# Side-chain swaps in an antibody Fv against a DUF3223 protein

The target is a DUF3223 domain-containing protein from Pseudomonadota.

Target sequence: MAKKVTVKSGTVYTTLGAAQAYFDALREGTAIEGKLSDPDRSDVLDIYHRYCQLDSWAGEVKDTVDVVAVWDNRQRGRGQYAQTKTFAVVSESGERSIFSIGKALAKIAV

Starting Fv, numbered sequentially along each heavy (HC) and light (LC) chain: VH: DVQLKQSGSSLVQPSQSLSVTCTVSGFSLSSSSVHWVRQSPGKGLEWLGVIYGLGSTEYNAAFISRLSITKDNSKSQVFFKMNSLQARDTAIYYCAREVKYSENISPIVYWGQGTSVTVSS VL: DIQVTQTPSSLSASLGGKVTITCKTSQDIEYDLAWYQHKPGKGPRLLIHYTSNLEPGIPSRFSGSGSGRDYSFSISNLEPEDIATYYCLQDFAGYTFGGGTKLEIK

Predicted complex (target, then binder):
Amino acid sequence: MAKKVTVKSGTVYTTLGAAQAYFDALREGTAIEGKLSDPDRSDVLDIYHRYCQLDSWAGEVKDTVDVVAVWDNRQRGRGQYAQTKTFAVVSESGERSIFSIGKALAKIAV
Amino acid sequence: DVQLKQSGSSLVQPSQSLSVTCTVSGFSLSSSSVHWVRQSPGKGLEWLGVIYGLGSTEYNAAFISRLSITKDNSKSQVFFKMNSLQARDTAIYYCAREVKYSENISPIVYWGQGTSVTVSS
Amino acid sequence: DIQVTQTPSSLSASLGGKVTITCKTSQDIEYDLAWYQHKPGKGPRLLIHYTSNLEPGIPSRFSGSGSGRDYSFSISNLEPEDIATYYCLQDFAGYTFGGGTKLEIK
């Protein structure tokens, strides 16, 4: 009935909502420019790459090594002033790409 | 010049199949997703499914048992097939292209002209 | 599946007036909501993506806002060409149109 999410560390979230609640709390609890530690780092990197493969995202950053929390100003950065915290993946060369963990979890849930 | 051109209108008998071809230009099917949407008198717009650039598909759960979306990248054609049509399936069927504006933001932007499908009684 | 409830189902308003349409979703969709205009005999037209971003060529009298589960779309200074049916679409998880709002102008 409810879609599940399984992550690289082996944790199984029995509902999409449970997975989203965990990773939302993780994101909000991570300081801006703070890095995730394993197993959360490895789980989020895995989620990112699974999402990119399913959604045919051509701009996928390869060889990712870290996840950091950053501000996402795309929504309404000017005039809103309430910036949205998001995760960004970081490559070995320092290339970054923000992504929505909630949307990624929705795409990979089965 | 992005264009999506659909095969013409159909009159379909109940229980028969509908096939619509969407021929695209101005973009590559290998790197773009194409959606199918219908507009019916009673329900307005309904999303039916998508075929992604790499060829995977996603379908509306209400239609998954009778819907197939395939494509031929070299011919720039997307093929929509729906089986077991009934009167409630009378609608205008559209193919439409999503555009990647940025990470996670890929709205459906370009639409075909529509294919009017009438299921006779 | 994400349910989308669009209200109202129809509106009647005066030229030069303002209307507001709302879409409520069954879960947070993180701003992944678009607004479409649909006129008879034509394909849908994207007006706004990602809650509030106007498409090229769309007049600034069209606007969108919202967050979480609650989203709004407004047309100010109504003109005769605004007669249409309007739909929201969420694309956060799957794809779900709202039920539509038929706008008439007196």
């Amino acid at each position: 009935m409810a879609k599940k999410v399984t992550v690289k560390s082996g944790t199984v979230y029995t509902t999409l909502g449970a997975a989203q609640a965990y990773f939302d709390a993780l994101r909000e609890g991570t300081a801006i420019e703070g890095k995730l530690s394993d197993p959360d780092r490895s789980d989020v990197l895995d989620i990112y790459h699974r999402y990119c493969q399913l959604d045919s995202w051509a701009g996928e950053v390869k060889d990712t090594v870290d996840v950091v929390a950053v501000w996402d100003n795309r929504q309404r950065g000017r005039g809103q002033y309430a910036q949205t915290k998001t995760f960004a993946v970081v490559s070995e060369s320092g290339e970054r790409s923000i992504f929505s963990i909630g949307k990624a979890l929705a795409k990979i849930a089965v | 010049d992005v264009q999506l051109k659909q095969s013409g209108s159909s009159l379909v008998q109940p229980s028969q199949s509908l096939s619509v071809t969407c021929t695209v230009s101005g973009f590559s099917l290998s790197s773009s997703s194409v959606h199918w949407v219908r507009q019916s008198p009673g329900k307005g717009l309904e999303w039916l499914g998508v075929i992604y650039g790499l060829g995977s598909t996603e379908y509306n759960a209400a239609f998954i048992s009778r819907l197939s979306i395939t494509k031929d990248n070299s011919k720039s054609q997307v093929f929509f097939k729906m089986n077991s049509l009934q009167a409630r399936d009378t609608a205008i069927y559209y193919c439409a292209r999503e555009v990647k504006y940025s990470e996670n933001i890929s709205p459906i932007v370009y639409w075909g002209q529509g294919t009017s499908v009438t299921v006779s009684s | 599946d994400i349910q989308v409830t669009q209200t109202p189902s129809s509106l009647s308003a005066s030229l030069g007036g303002k209307v507001t349409i709302t879409c409520k979703t069954s879960q947070d969709i993180e701003y992944d909501l678009a607004w479409y205009q649909h006129k008879p005999g034509k394909g849908p037209r994207l007006l706004i993506h990602y809650t509030s971003n106007l498409e090229p060529g769309i007049p600034s009298r069209f606007s969108g806002s919202g967050s979480g589960r609650d989203y709004s779309f407004s047309i100010s200074n109504l003109e005769p060409e605004d007669i249409a049916t309007y739909y929201c679409l969420q694309d956060f998880a799957g794809y779900t149109f709202g039920g539509g709002t038929k706008l008439e102008i007196k």

All structures and binding effects described here are computed, not measured.

## HC L54→W + LC Y31→R + LC F92→Y

In the starting design, the first reference, the HC L54 backbone hydrogen-bonds to target S56, LC Y31 grazes target T84, and LC F92 rests on target G102 and K103. Predicted affinity falls sharply with these swaps. The variant cannot be placed reliably on the target, so contacts cannot explain the loss.

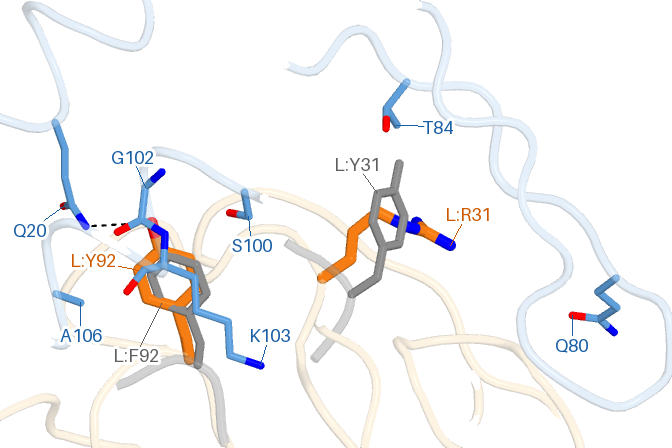
LC F92→Y and LC Y31→R near target T84, G102 and K103, with old side chains gray, new ones orange and target residues blue. Throughout, dashed lines are the polar contacts of just the one model drawn; some don't hold up in repeat predictions, and the text doesn't count them.

## HC Y52→K + HC K100→Y + HC E103→T

HC Y52 hydrogen-bonds to target K107. HC K100 and HC E103 lie against target W57, the glutamate also bonding to target R74 and S97. The modelled interaction gets weaker. HC K52 pairs with target D55 but approaches target K107, while both other replacements still touch W57. Charge repulsion and lost hydrogen bonds may contribute.

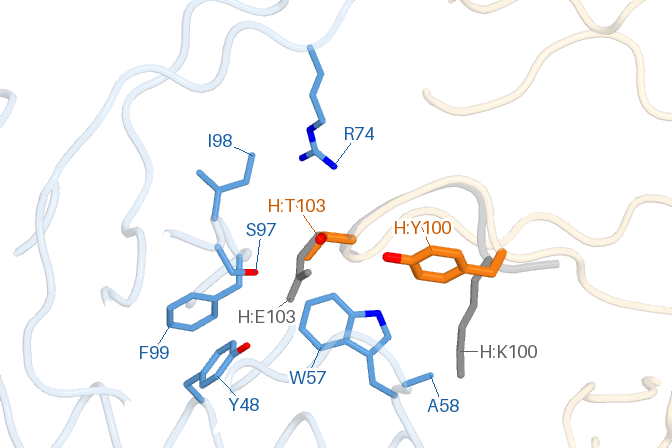
HC E103→T and HC K100→Y beside target W57, R74, S97 and F99.

## LC Q27→L + LC F92→D

LC Q27 lightly contacts target Q20, and LC F92 covers target G102 and K103. This variant is predicted to bind much worse. No dependable arrangement emerges, so loss of aromatic packing is only a possible cause.

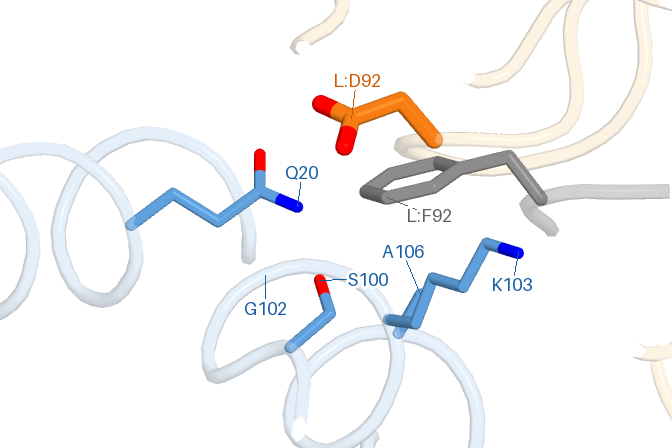
LC F92→D near target Q20, G102 and K103.

## HC E103→Q + LC D32→S + LC S52→A

HC E103 contacts target W57, R74 and S97, LC D32 forms a salt bridge with target K103, and LC S52 brushes target R76. Predicted affinity rises, and this variant becomes the reference. HC Q103 nestles against target Y51, W57 and F99, its backbone bonding to Y51, while both new LC residues make only faint contact. The salt bridge appears dispensable here. A neutral amide may suit the aromatic patch, but no swap is tested alone.

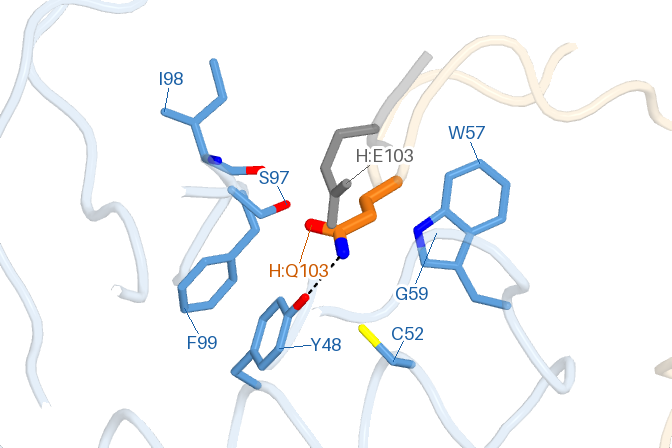
HC E103→Q among target Y48, W57, S97 and F99.

## HC Y52→R

Arginine replaces the tyrosine that hydrogen-bonds to target K107. Predicted affinity holds level, and the reference stays. HC R52 loses that bond and sits near the like-charged lysine; the contacts do not explain why this is tolerated.

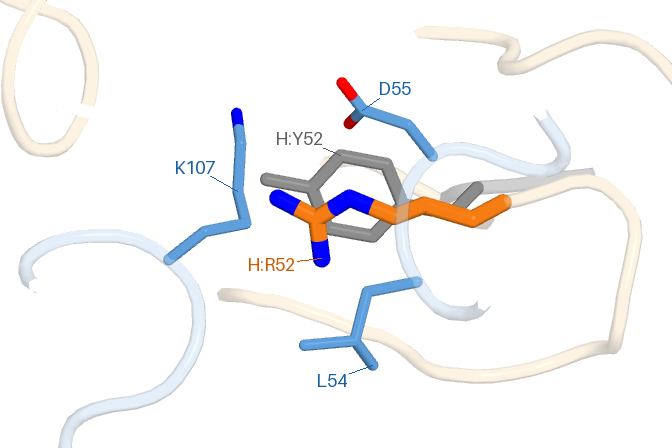
HC Y52→R near target L54, D55 and K107.

## HC S31→E + LC A93→W

HC S31 has no lasting target contact, and LC A93 just reaches target L16 and A106. The modelled interaction gets much weaker. LC W93 presses against target L16 and Q20, and HC E31 grazes target S56. The indole may be too bulky, or the added acid poorly suited to the loop bearing target D55.

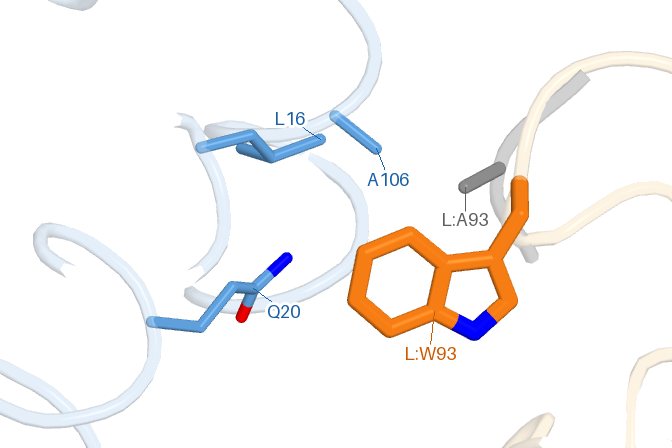
LC A93→W beside target L16, Q20 and A106.

## LC N53→S

LC N53 skims target Q75, R76 and G77. The variant is predicted to bind about as well and is not kept. Serine makes no stable contact, while LC Y50 gains a hydrogen bond to target R74. The asparagine probably contributes little.

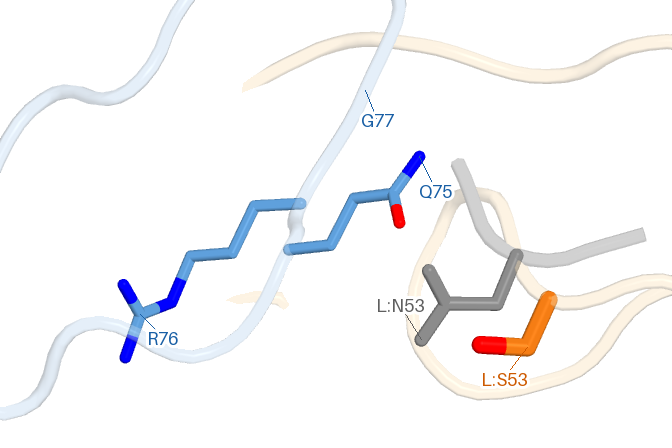
LC N53→S near target Q75, R76 and G77.

## HC Q103→E + HC N104→I

HC Q103 lies against target Y51, W57 and F99. HC N104 touches target S100 and hydrogen-bonds to target R74 and K103. Predicted affinity is essentially unchanged, so neither swap is adopted here. HC E103 bonds to target Y48 and S97, and HC I104 meets target I98 and F99. The swaps may each be neutral or may offset one another.

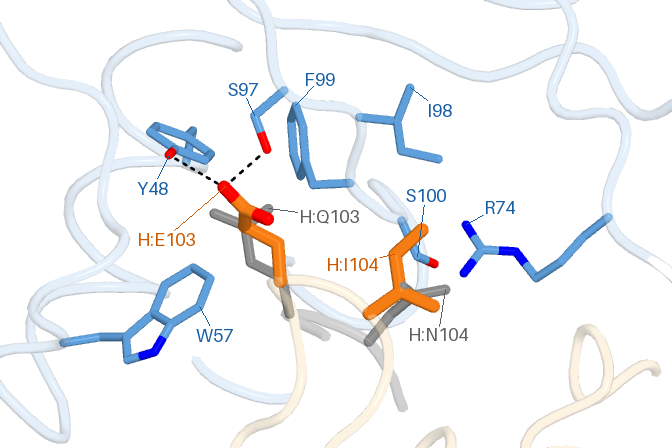
HC Q103→E and HC N104→I among target Y48, W57, S97, I98 and F99.

## HC Q103→Y

Tyrosine replaces the glutamine that contacts target Y51, W57 and F99. Predicted affinity falls. The ring also reaches target Y48 and I98, but its backbone bond shifts from target Y51 to R74, and LC D91 loses a backbone bond to target K103. The extra bulk may displace neighbouring loops.

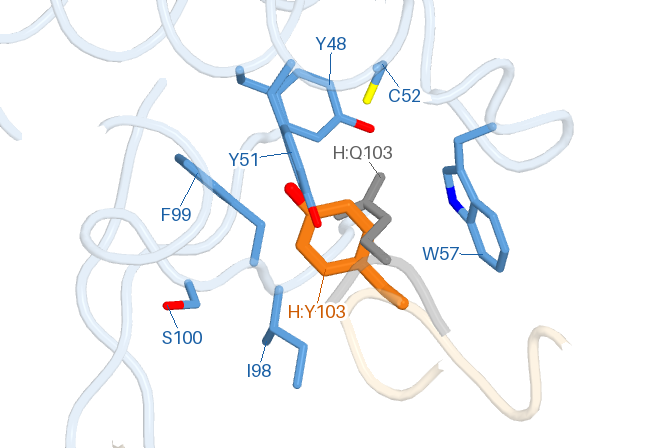
HC Q103→Y among target Y48, Y51, W57, I98 and F99.

## HC S31→T + LC F92→Y

HC S31 lacks a consistent partner, whereas LC F92 sits on target G102 and K103. The modelled interaction is about as strong as before, and the reference stands. LC Y92 keeps the same packing, suggesting either ring serves, and HC T31 only brushes target S56.

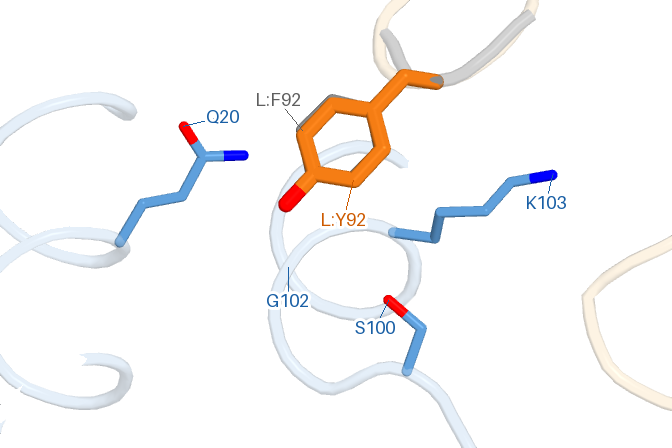
LC F92→Y beside target G102 and K103.

## HC L54→F + HC N104→G + LC Y31→H

In the reference, HC L54 touches target S56, HC N104 contacts target R74, S100 and K103, and LC Y31 leans on target A82 and T84. Predicted affinity scarcely moves, and the variant is set aside. HC F54 spreads along target Q53 to S56, LC H31 meets target R76, and HC G104 keeps only the backbone bond to target K103. Added packing may balance what is lost.

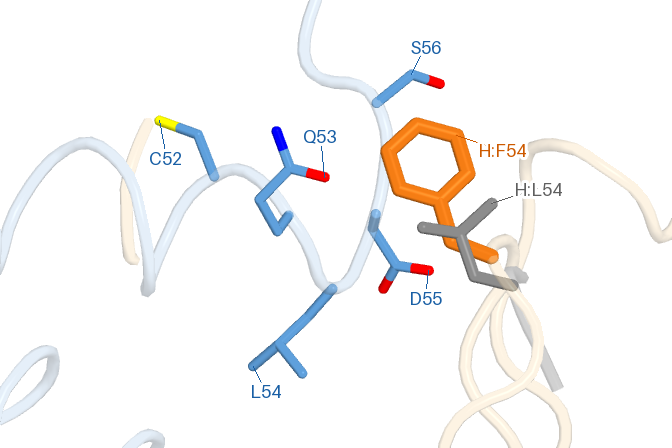
HC L54→F along target Q53, L54, D55 and S56.

## HC L54→R + HC N104→I

These swaps replace the leucine beside target S56 and the asparagine bonded to target R74. The variant is predicted to bind better and becomes the reference. HC R54 lies along target L54 to S56, with a backbone bond to target L54 and a salt bridge to target E60. HC I104 fits against target I98 and F99. A cation near an acidic loop and a branched hydrocarbon on a nonpolar patch are both plausible gains, though their shares are unresolved.

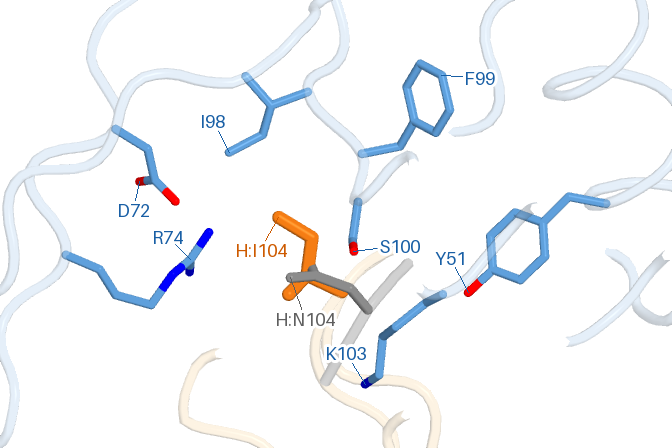
HC N104→I near target R74, I98, F99, S100 and K103.

## LC Y50→F

LC Y50 makes no persistent target contact in the reference. With its hydroxyl removed, the modelled interaction gets stronger, and the swap is carried forward. LC F50 and LC Y31 now both lie against target R74, and LC A52 meets target Q75. Shedding a polar group probably lets the ring settle closer to the arginine.

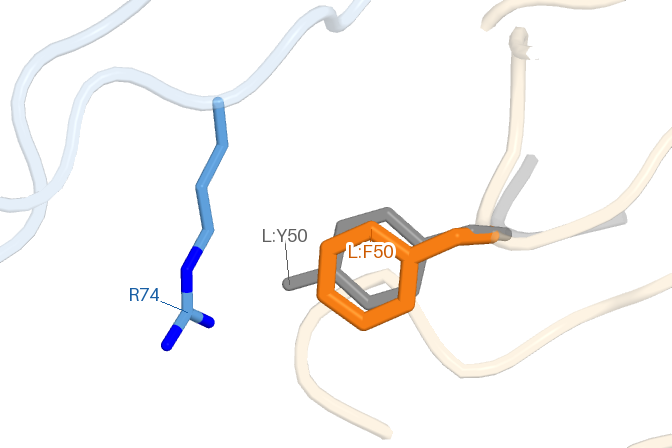
LC Y50→F beside target R74.

## HC S31→T

HC S31 now lightly touches target D55 and S56. Predicted affinity stays about the same, and serine is retained. Threonine sits more fully against target S56, but the added methyl seems to offer little.

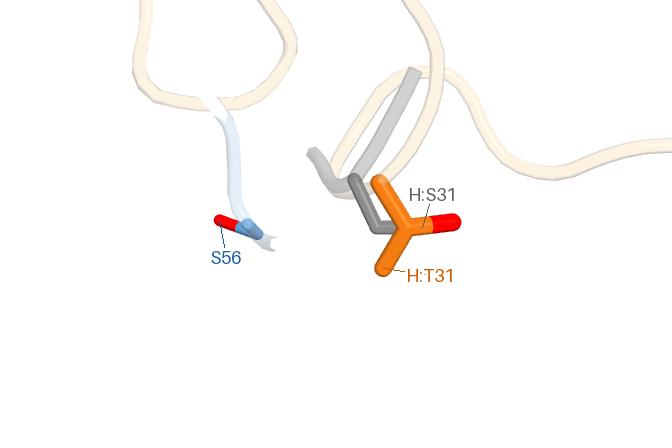
HC S31→T beside target S56.

## LC T51→L

LC T51 rests against target R76. With leucine, the Fv is predicted to bind worse. That contact persists and some new ones form, but LC Y31 leaves target R74, LC A52 leaves target Q75, and LC S60 loses its bond to target R78. The larger side chain may shift the light chain along this strand.

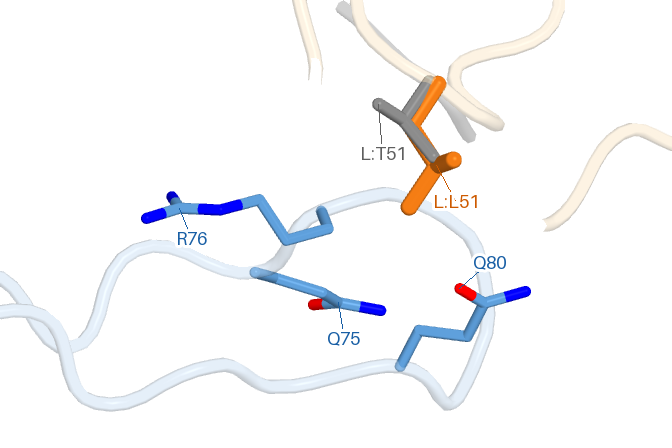
LC T51→L near target Q75, R76 and Q80.

## HC S33→K

HC S33 hydrogen-bonds to target D55. Predicted affinity falls steeply. Lysine forms a salt bridge with that aspartate but comes close to target K107, and backbone bonds from HC G53 to target D55 and from HC R54 to target L54 disappear. Crowding and repulsion probably outweigh the new ion pair.

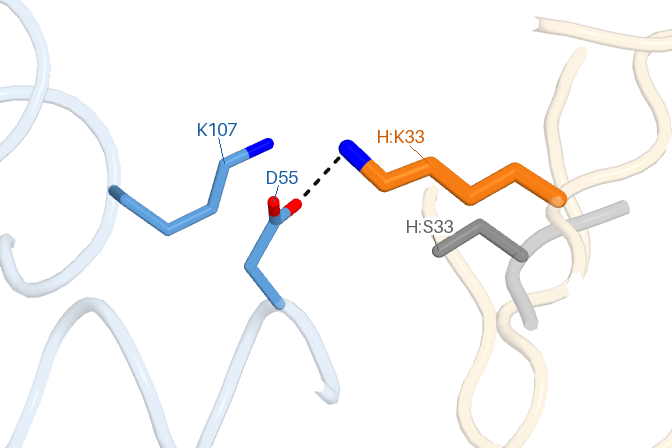
HC S33→K near target D55 and K107.

## HC S31→Y

Tyrosine replaces the serine at the edge of target D55 and S56. The modelled interaction gets weaker. The ring adds no firm contact, while LC T51 and LC A52 lose packing against target R76 and G77, respectively. The local contacts do not explain this distant effect.

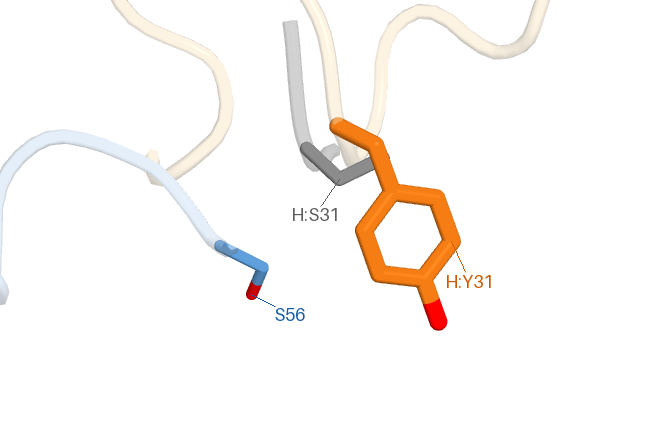
HC S31→Y beside target S56.

## The resulting design and what the predictions favor

The best design carries HC L54→R + HC E103→Q + HC N104→I + LC D32→S + LC Y50→F + LC S52→A and is predicted to bind much better than the start, with a confidently modelled interface.

Final sequence: VH: DVQLKQSGSSLVQPSQSLSVTCTVSGFSLSSSSVHWVRQSPGKGLEWLGVIYGRGSTEYNAAFISRLSITKDNSKSQVFFKMNSLQARDTAIYYCAREVKYSQIISPIVYWGQGTSVTVSS VL: DIQVTQTPSSLSASLGGKVTITCKTSQDIEYSLAWYQHKPGKGPRLLIHFTANLEPGIPSRFSGSGSGRDYSFSISNLEPEDIATYYCLQDFAGYTFGGGTKLEIK

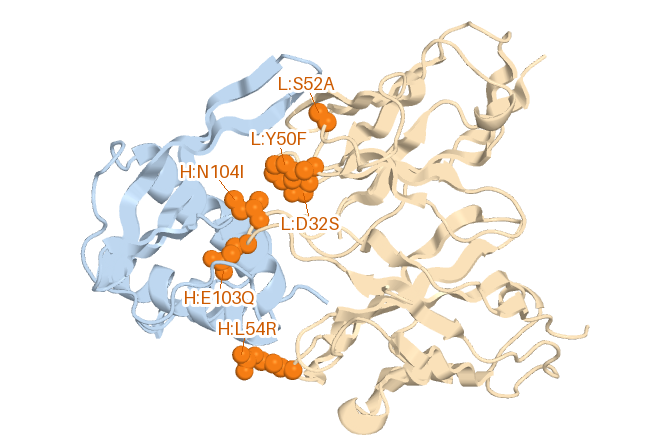
The whole final complex, with the target pale blue, the binder pale orange and side chains that differ from the start as orange spheres.

At the target's aromatic and nonpolar patch, the predictions favor medium-sized, uncharged side chains: glutamine at HC 103 against target Y48 and W57, and isoleucine at HC 104 against target I98 and F99. Along target Q53 to D55, they favor a small hydrogen-bonding residue at HC 33 and backbone bonds from HC G53 and HC R54, with HC K100 pairing with the aspartate. The choices at HC 54, 103 and 104 were adopted only in combined swaps.

On the light chain, the preferred pattern is phenylalanine at LC 50 against target R74, a compact threonine at LC 51 against target R76, and an aromatic ring at LC 92 over target G102 and K103. Acids at LC 91 and HC 58 pair with target K103 and K107, respectively, although neither position was varied.

The predictions disfavor lysine at HC 33, tyrosine at HC 31 or HC 103, and leucine at LC 51. Aspartate at LC 92 and tryptophan at LC 93 are suspect, but appear only alongside other swaps. An extra contact or salt bridge is not expected to help when it displaces existing backbone bonds and packing.